# Designing a minibinder for ScpB

Target, the SMC-Scp complex subunit ScpB from Gammaproteobacteria (possibly one domain of it): MIIELAPVLEAILLAADKPLSVERLGELFDEHDGVDKKRIRNTLRQLQESHQGRGFQLVEVASGFRFQVHQDYALWVARLWQEKPQRYSRALLETLSIIAYQQPITRGEIEAIRGVGVSSPIIQTMLERSWIRSVGHKEVPGRPELFATTKEFLDHFSLKQLSDLPALDELESWDETTMAPAKLKQPQQQEIEVVTEPIH

Starting binder, 73 residues: MSEEVKDELYDLFIELFELADDPDATDEDLDKVLDKIIDIAYENFYGSPKYGAYLGAIIFLYLLLKKKKKKKQ

Predicted structure:
């Protein structure tokens, strides 16, 4: 029996309180439903396309798929809560961006790029939020700790994978062509050097 | 994003590159431009799912430009 998969997945994703992977979605069907992972992926892509132009969109983040508010309308939706989120300090933003683009990286290497020290409270905050984690030690004297970003970082910033971070050449061409980032040759997921070992 | 916000960000982005190439510009000059970019991004995009990723990219580019400028000195 062939079920009409698109409305089923739409309902499941609407009801879910967190991103769902293709694997997890597949676990919701038994062999009699006629649903495999390939059909799920194709149907999710169809849902993404059919939701273009809506107030919300289906996105893939590191932990799977979720519906979220379309960015063009986010400021109106934010008025529902009547408070702005806490503004991140510049030091935190600098430190996090360095880790995101240069991971795996030590504290000393972060400080070299910043030109100033990195406070322990900033590192601790990112660890407590699970945005970064230790992924080992660099084999140099002192064996300093290496940091990398996590799936939670990717989910928080609505990214599927690290290679989805804006490419630096994309930003440089923004000021030469139009008022928006250029997508001339967006790197595929394999362009950024990412540690392939699990980061948990 | 309104056209006024886009124009302001574009002008600031151009200014950042110009200061990075200016031998008389100081780190403080670049810092002030970045602070303006961060302020505009926060006020206009804090509710956007991807605002942090683009802001992070701009900040990292700024850090690379600043490091490149110091190597020329």
């Amino acid at each position: 029996m062939i079920i009409e998969l698109a409305p089923v997945l739409e309902a499941i994703l609407l009801a879910a309180d967190k991103p769902l992977s293709v694997e997890r979605l597949g676990e919701l069907f038994d062999e009699h439903d006629g649903v495999d992972k390939k059909r799920i992926r194709n149907t999710l892509r169809q849902l993404q396309e059919s939701h273009q132009g809506r107030g919300f969109q289906l996105v893939e983040v590191a932990s799977g798929f979720r519906f979220q508010v379309h960015q063009d309308y986010a400021l109106w939706v934010a008025r529902l809560w009547q408070e702005k989120p806490q503004r991140y300090s510049r030091a935190l933003l600098e430190t996090l961006s360095i880790i995101a683009y240069q991971q795996p990286i030590t504290r000393g290497e972060i400080e070299a790029i910043r030109g100033v020290g990195v406070s322990s409270p900033i590192i601790q905050t990112m660890l407590e939020r699970s945005w970064i984690r230790s992924v080992g030690h660099k084999e140099v004297p002192g064996r300093p700790e290496l940091f990398a970003t996590t799936k939670e970082f990717l989910d928080h910033f609505s990214l599927k994978q690290l290679s989805d971070l804006p490419a630096l050449d994309e930003l440089e061409s923004w000021d030469e062509t139009t008022m928006a980032p250029a997508k001339l040759k967006q790197p595929q997921q394999q362009e950024i050097e990412v540690v392939t070992e699990p980061i948990h | 994003m309104s056209e006024e916000v886009k124009d302001e960000l574009y002008d600031l982005f151009i200014e950042l590159f110009e200061l990075a190439d200016d031998p008389d510009a100081t780190d403080e000059d670049l810092d002030k431009v970045l602070d303006k970019i961060i302020d505009i991004a926060y006020e206009n995009f804090y509710g956007s799912p991807k605002y942090g990723a683009y802001l992070g990219a701009i900040i990292f580019l700024y850090l690379l430009l600043k490091k490149k400028k110091k190597k020329k000195q």

The site on the target includes a loop from Lys84 to Tyr88, a helical stretch from Arg90 to Gln102, and a largely looped region from Phe157 to Met179. The binder meets it mainly with its second and third helices. All structures and binding changes here are computed, and none is confirmed by measurement.

Each variant is made from the current lead, the best design so far, and compared with it.

## 1. L63M

Does L63M raise predicted binding?

Result: It doesn't; it lowers it. In binder helix 3, Leu63 rests against target Glu94 and Ile98. Methionine keeps both and reaches target Ile113 and Arg114, but the binder shifts. Branched leucine may fit better than a longer, more flexible chain. The starting design remains the lead.

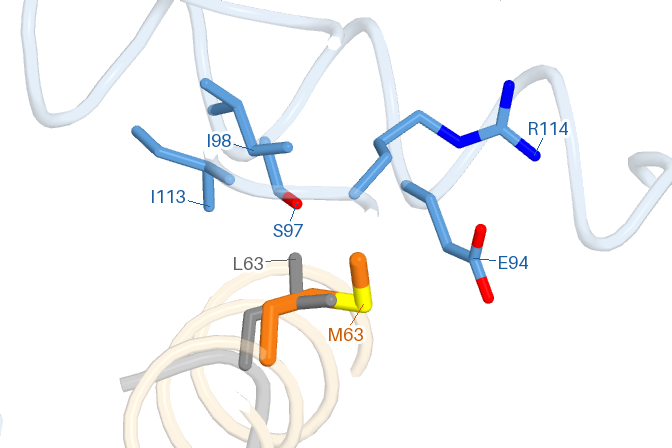
L63M near target Glu94, Ile98, Ile113 and Arg114, with the old side chain gray, the new one orange and target residues blue. Throughout, dashed lines are the polar contacts of just the one model drawn; the discussion ignores those that don't recur across predictions.

## 2. Y46K

Is Y46K a gain or a loss for binding?

Result: Seemingly a large predicted loss. Tyr46, in the binder loop after helix 2, lies against target Leu75, Ala78, Lys84 and Pro85. With lysine, the binder cannot be placed reliably. Losing the broad ring and putting a positive charge near target Lys84 are plausible causes. The lead stands.

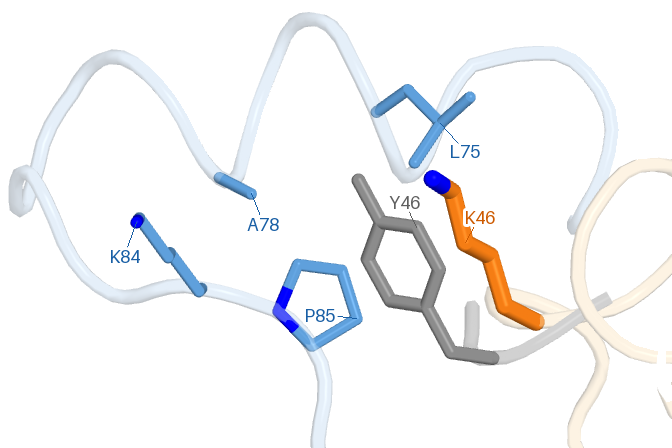
Y46K with target Leu75, Ala78, Lys84 and Pro85.

## 3. F60Y and L63D

Do F60Y and L63D improve on the current lead?

Result: No, predicted binding declines sharply. In binder helix 3, Phe60 contacts target Ile98, Tyr101, Gln102 and Leu168, while Leu63 meets target Glu94 and Ile98. The variant has no dependable bound arrangement. Aspartate would be poorly suited beside an acid and a hydrophobic residue, though this pair cannot separate the two effects. Neither is kept.

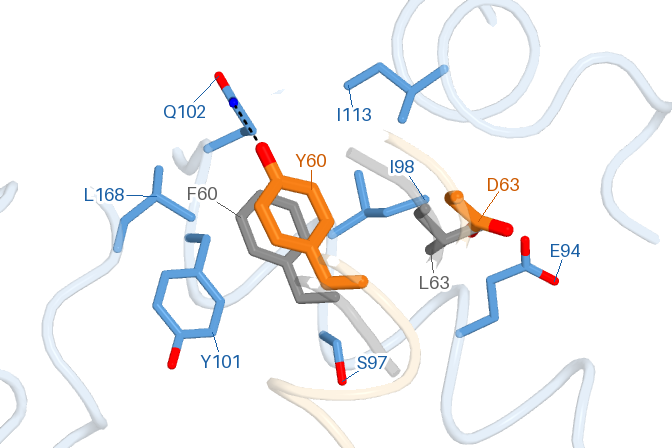
F60Y and L63D with target Glu94, Ile98, Tyr101, Gln102 and Leu168.

## 4. I58M and Y62F

Is the variant with I58M and Y62F a weaker or stronger partner?

Result: Weaker, the prediction suggests. In binder helix 3, Met58 only grazes target Leu171, where isoleucine sat snugly. Phe62 lacks tyrosine's hydroxyl, losing the hydrogen bond and most of the contact with target Arg90. The binder moves, bringing its Lys66 near that like-charged arginine. Either mutation could contribute, and both are dropped.

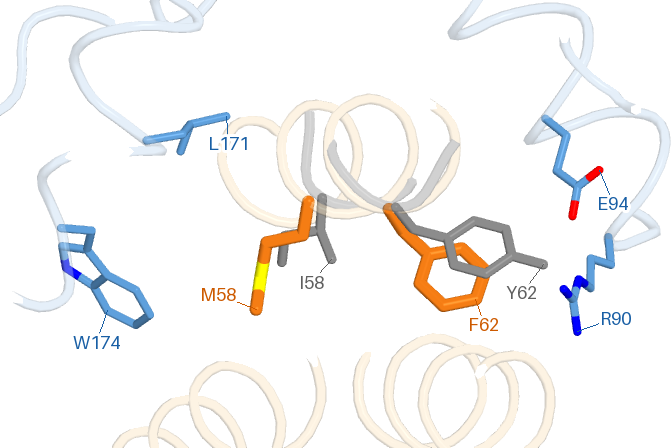
I58M and Y62F with target Arg90, Glu94, Leu171 and Trp174.

## 5. G52M

Does G52M raise predicted binding?

Result: It does. Gly52, early in binder helix 3, hardly reaches target Phe157. Methionine lays a nonpolar side chain against that ring, probably filling unused space. Binder Tyr42 also moves its hydrogen bond from the target backbone at Pro85 to that at Tyr88. This variant becomes the current lead.

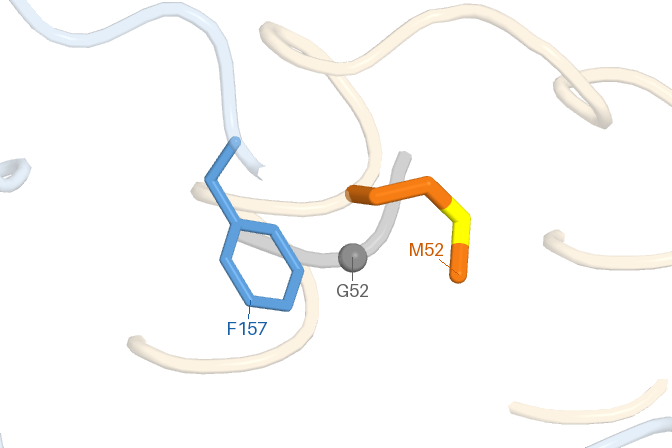
G52M with target Phe157.

## 6. D35R and D39N

Are D35R and D39N together a gain or a loss?

Result: Seemingly a heavy loss in predicted binding. Asp35 and Asp39 in binder helix 2 form salt bridges with target Arg90 and Arg87, respectively. Arg35 instead sets like charges together, and neutral Asn39 offers only a hydrogen bond. The binder shifts, and its Asp31 loses a backbone hydrogen bond and packing with target Arg90. This basic patch appears to need acidic partners, and the lead is unchanged.

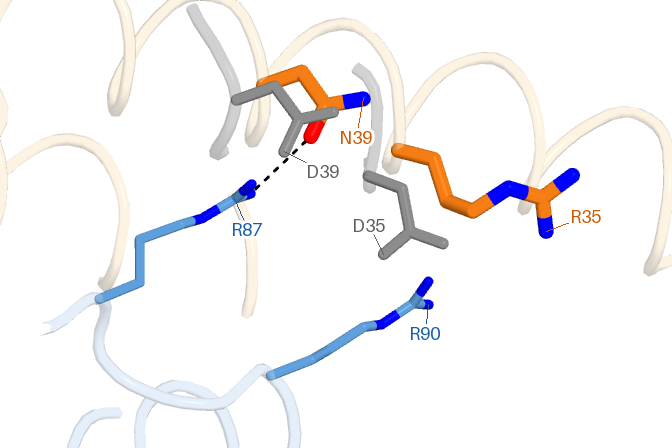
D35R and D39N with target Arg87 and Arg90.

## 7. F60I and Y62W

Do F60I and Y62W improve on the current lead?

Result: No, predicted binding declines. Binder Ile60 trades contact with target Gln102 for Ser97. Binder Trp62 lies against target Arg90 and Glu94 but lacks the hydrogen bond to the arginine. As the binder resettles, its Phe13 leaves target Leu171 and its Leu63 leaves target Glu94. Staying hydrophobic seems insufficient when the shapes change. Neither mutation is kept.

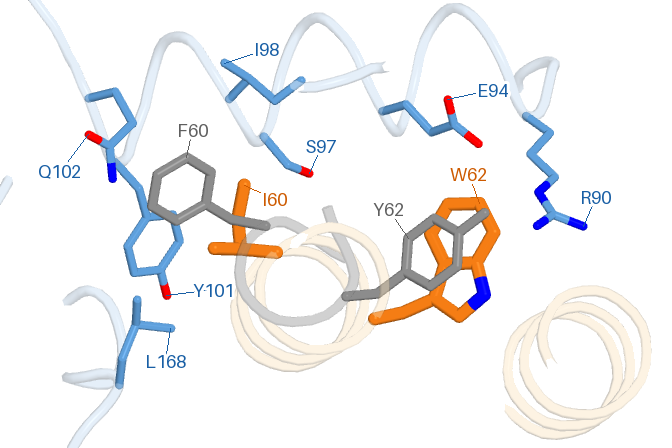
F60I and Y62W with target Arg90, Glu94, Ser97, Ile98, Tyr101 and Gln102.

## 8. G47N

Does G47N make a weaker or stronger partner?

Result: Apparently neither, as modelled. Gly47 in the binder loop only brushes target Ala74. Asparagine meets target Glu197, while the binder shifts and its Tyr10 leaves target Pro181. These peripheral changes may cancel or simply matter little. The lead stays.

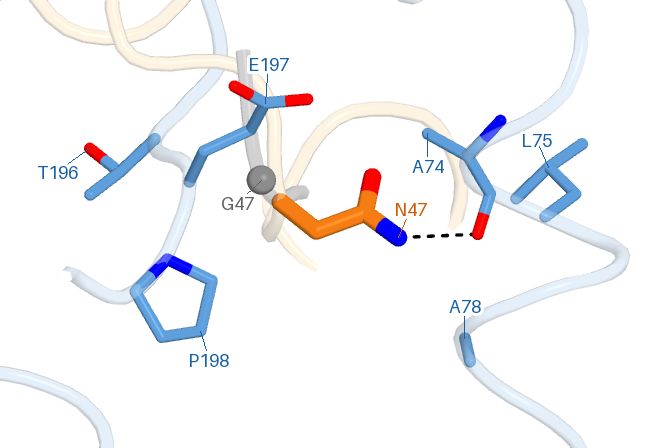
G47N with target Ala74, Leu75 and Glu197.

## 9. A53V and F60Y

Do A53V and F60Y raise predicted binding?

Result: They do. In binder helix 3, Ala53 scarcely meets target Pro166, whereas the bulkier valine nestles against target Phe157, Leu159 and Pro166. Binder Tyr60 keeps phenylalanine's contacts and adds a hydrogen bond to target Gln102. The backbone of binder Gly56 gains one to target Ser97, although binder Tyr51 leaves target Gln71.

Neither mutation can take sole credit, but tyrosine's tolerance here points to L63D as the likelier problem in variant 3. Both enter the current lead.

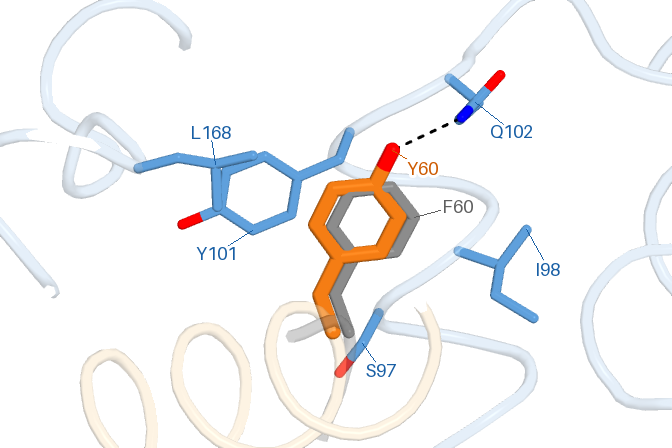
F60Y with target Ser97, Ile98, Tyr101, Gln102 and Leu168.

## 10. I58V and Y62Q

Are I58V and Y62Q a gain or a loss?

Result: Seemingly a predicted loss. Binder Ile58 now rests on target Trp174, but the shorter valine merely skims target Leu171. Binder Gln62 loses the hydrogen bond and most packing with target Arg90, and the binder shifts. All three replacements of Tyr62 lose that bond and fare worse, suggesting it matters, though each comes with a second mutation. The lead holds.

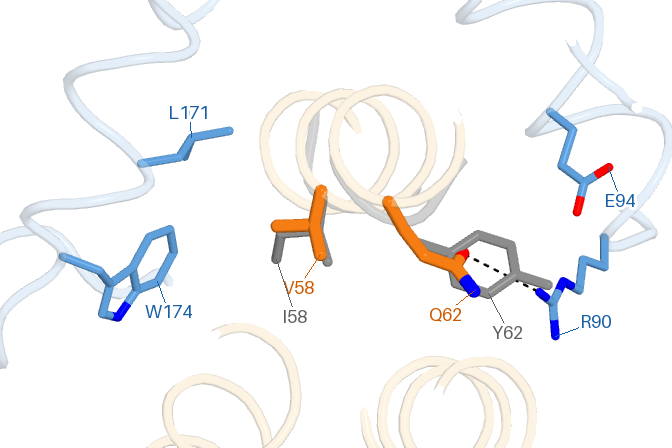
I58V and Y62Q with target Arg90, Glu94, Leu171 and Trp174.

## 11. I38V and Y60R

Do I38V and Y60R improve on the current lead?

Result: No, predicted binding falls steeply. Shortening Ile38 in binder helix 2 removes its packing against target Arg90. Binder Arg60 loses both the contact with target Ile98 and the hydrogen bond to target Gln102, and the binder moves. A charge probably suits this largely nonpolar pocket poorly, but both mutations may contribute. Neither is kept.

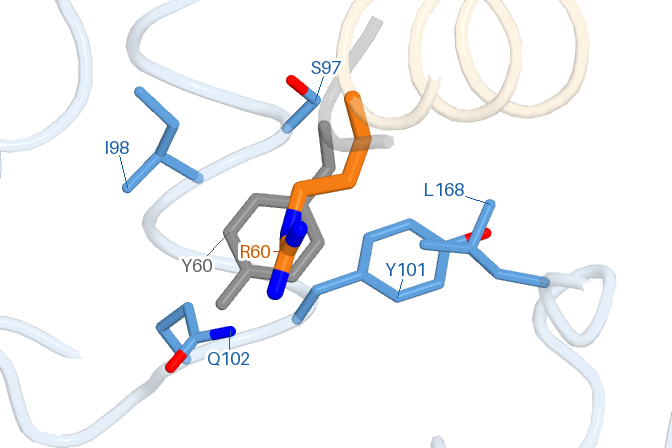
Y60R with target Ile98, Tyr101, Gln102 and Leu168.

## 12. D27E

Does D27E make a weaker or stronger partner?

Result: Apparently neither, in the prediction. At position 27 in binder helix 2, neither acid makes lasting contact with the target, so the extra length likely matters little. The binder shifts and its Tyr60 loses contact with target Ile98, without evident cost. The lead is unchanged.

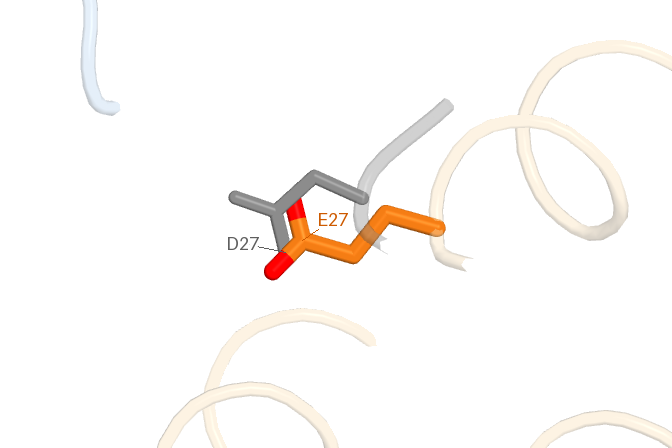
D27E, with no target residue close enough to draw.

## 13. Y42W and L61Y

Do Y42W and L61Y raise predicted binding?

Result: They don't; it is flat. In binder helix 2, Trp42 spreads over target Pro85, Gln86 and Arg87 but gives up tyrosine's hydrogen bond to the target Tyr88 backbone. In helix 3, Tyr61 meets target Leu171 more fully than leucine does. The binder shifts, and added packing may offset the lost bond. Neither is carried forward.

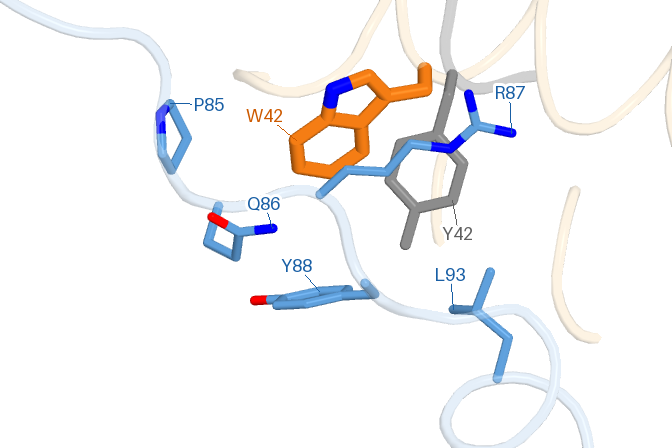
Y42W with target Pro85, Gln86, Arg87 and Tyr88.

## 14. F17R and Y54R

Are F17R and Y54R a gain or a loss?

Result: Seemingly a predicted gain. In binder helix 1, Arg17 gives up phenylalanine's contact with target Glu172 and only grazes target Leu168. In helix 3, Tyr54 rests on target Pro166 and Trp174. Its replacement, Arg54, hydrogen-bonds to the target backbone at Glu170 and Ser173 and lies along target Leu171, Trp174 and Met179.

The binder resettles, bringing its Leu9 and Phe45 against target Trp174 and its Tyr10 against target Glu172. Arg54, with a long nonpolar stem and a hydrogen-bonding tip, looks the likelier contributor, but it is not tested alone. Both mutations join the current lead.

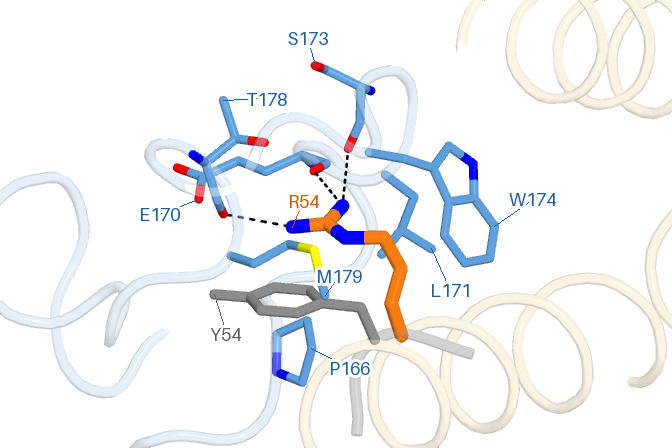
Y54R with target Glu170, Leu171, Ser173, Trp174 and Met179.

## 15. G47N and K70R

Do G47N and K70R improve on the current lead?

Result: No, predicted binding is on a par. Asn47 in the binder loop brushes target Ala74 and Pro85, little more than glycine does. Late in binder helix 3, Arg70 just reaches target Ile113, where lysine has no steady contact. As in variant 8, position 47 seems to offer little. The lead stands.

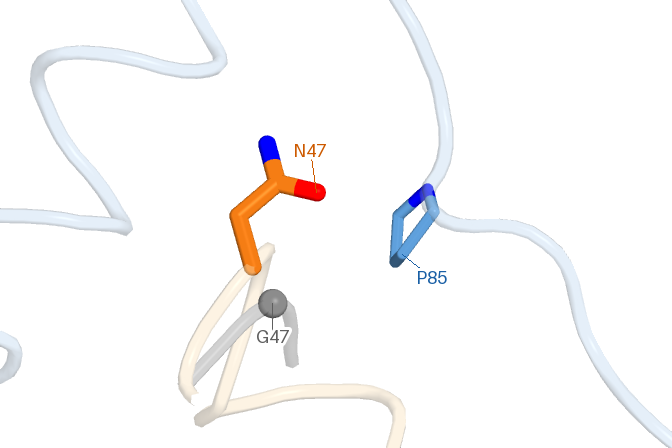
G47N with target Pro85.

## 16. K6R and E43D

Do K6R and E43D make a weaker or stronger partner?

Result: Apparently neither, by computation. In binder helix 1, Arg6 loses lysine's contact with target Trp174. In helix 2, neither Glu43 nor Asp43 holds a steady target contact. Binder Ser48 and Tyr51 also leave target Gln71 and Trp174, respectively, suggesting these contacts are dispensable. The lead stays.

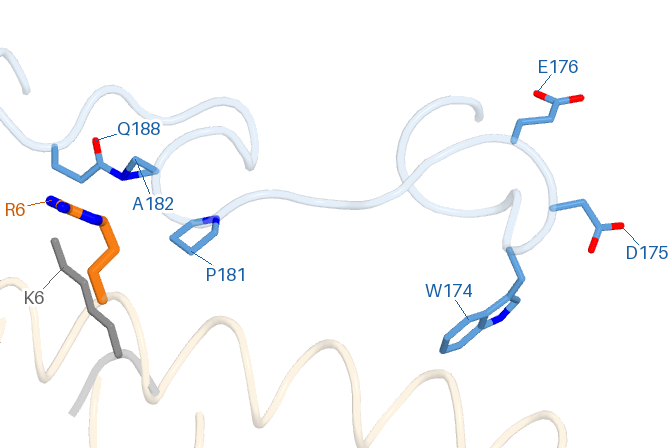
K6R with target Trp174, Asp175 and Glu176.

## 17. L34F and K67R

Do L34F and K67R raise predicted binding?

Result: They don't; they lower it. In binder helix 2, Phe34 touches target Arg90 as leucine does, and in helix 3, Arg67 meets target Ile113 more closely than lysine. However, target Arg90 loses its salt bridge with binder Asp31 and its packing with binder Ile38, while binder Tyr46 leaves target Lys84. The larger ring may crowd the arginine, though its effect is not isolated. Both are dropped.

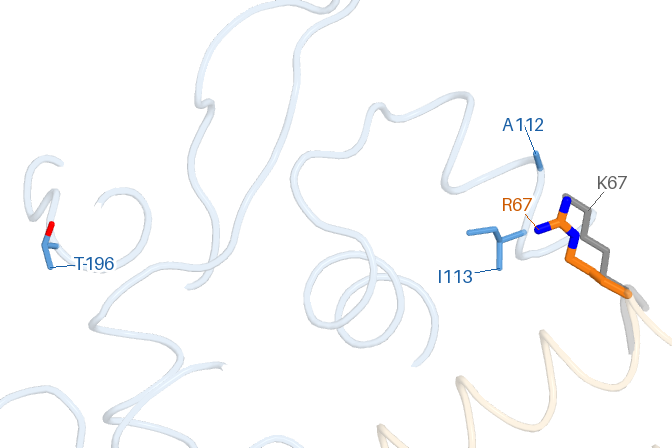
K67R with target Ala112, Ile113 and Thr196.

## The final design

The best design is variant 14, carrying F17R, G52M, A53V, Y54R and F60Y. It is predicted to bind far better than the starting design, with a confidently modelled interface.

Final sequence: MSEEVKDELYDLFIELRELADDPDATDEDLDKVLDKIIDIAYENFYGSPKYMVRLGAIIYLYLLLKKKKKKKQ

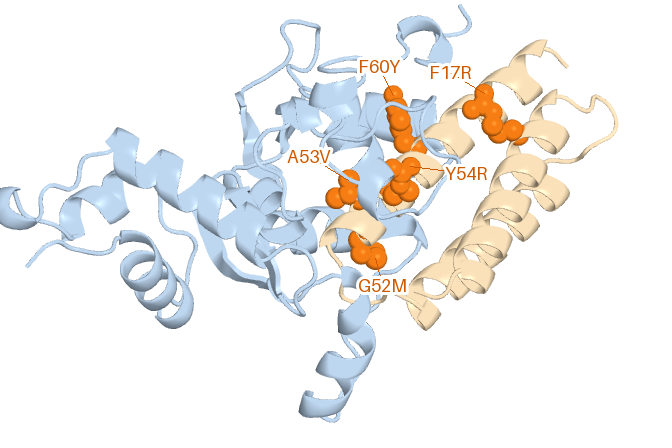
The final complex, with the target pale blue, the binder pale orange and side chains that differ from the start as orange spheres.

## What this target wants

At target Arg87 and Arg90, the predictions favor acidic binder residues at 31, 35 and 39, with Leu34, Ile38 and a hydrogen-bonding Tyr62 around Arg90. Along the nearby target loop, they favor aromatic rings at binder positions 42 and 46.

In binder helix 3, they favor nonpolar side chains at 52 and 53 against target Phe157, Ile58 against target Leu171 and Trp174, and Leu63 beside target Ile98. The best combination also has Tyr60 bonding to target Gln102 and Arg54 bonding to the target loop backbone, although these and Val53 arrive in paired mutations.

The predictions argue against removing the acids at binder positions 35 and 39, placing lysine at 46, arginine at 60 or aspartate at 63, and replacing Tyr62. The changes tried at peripheral positions 6, 27, 43, 47 and 70 offer no predicted benefit.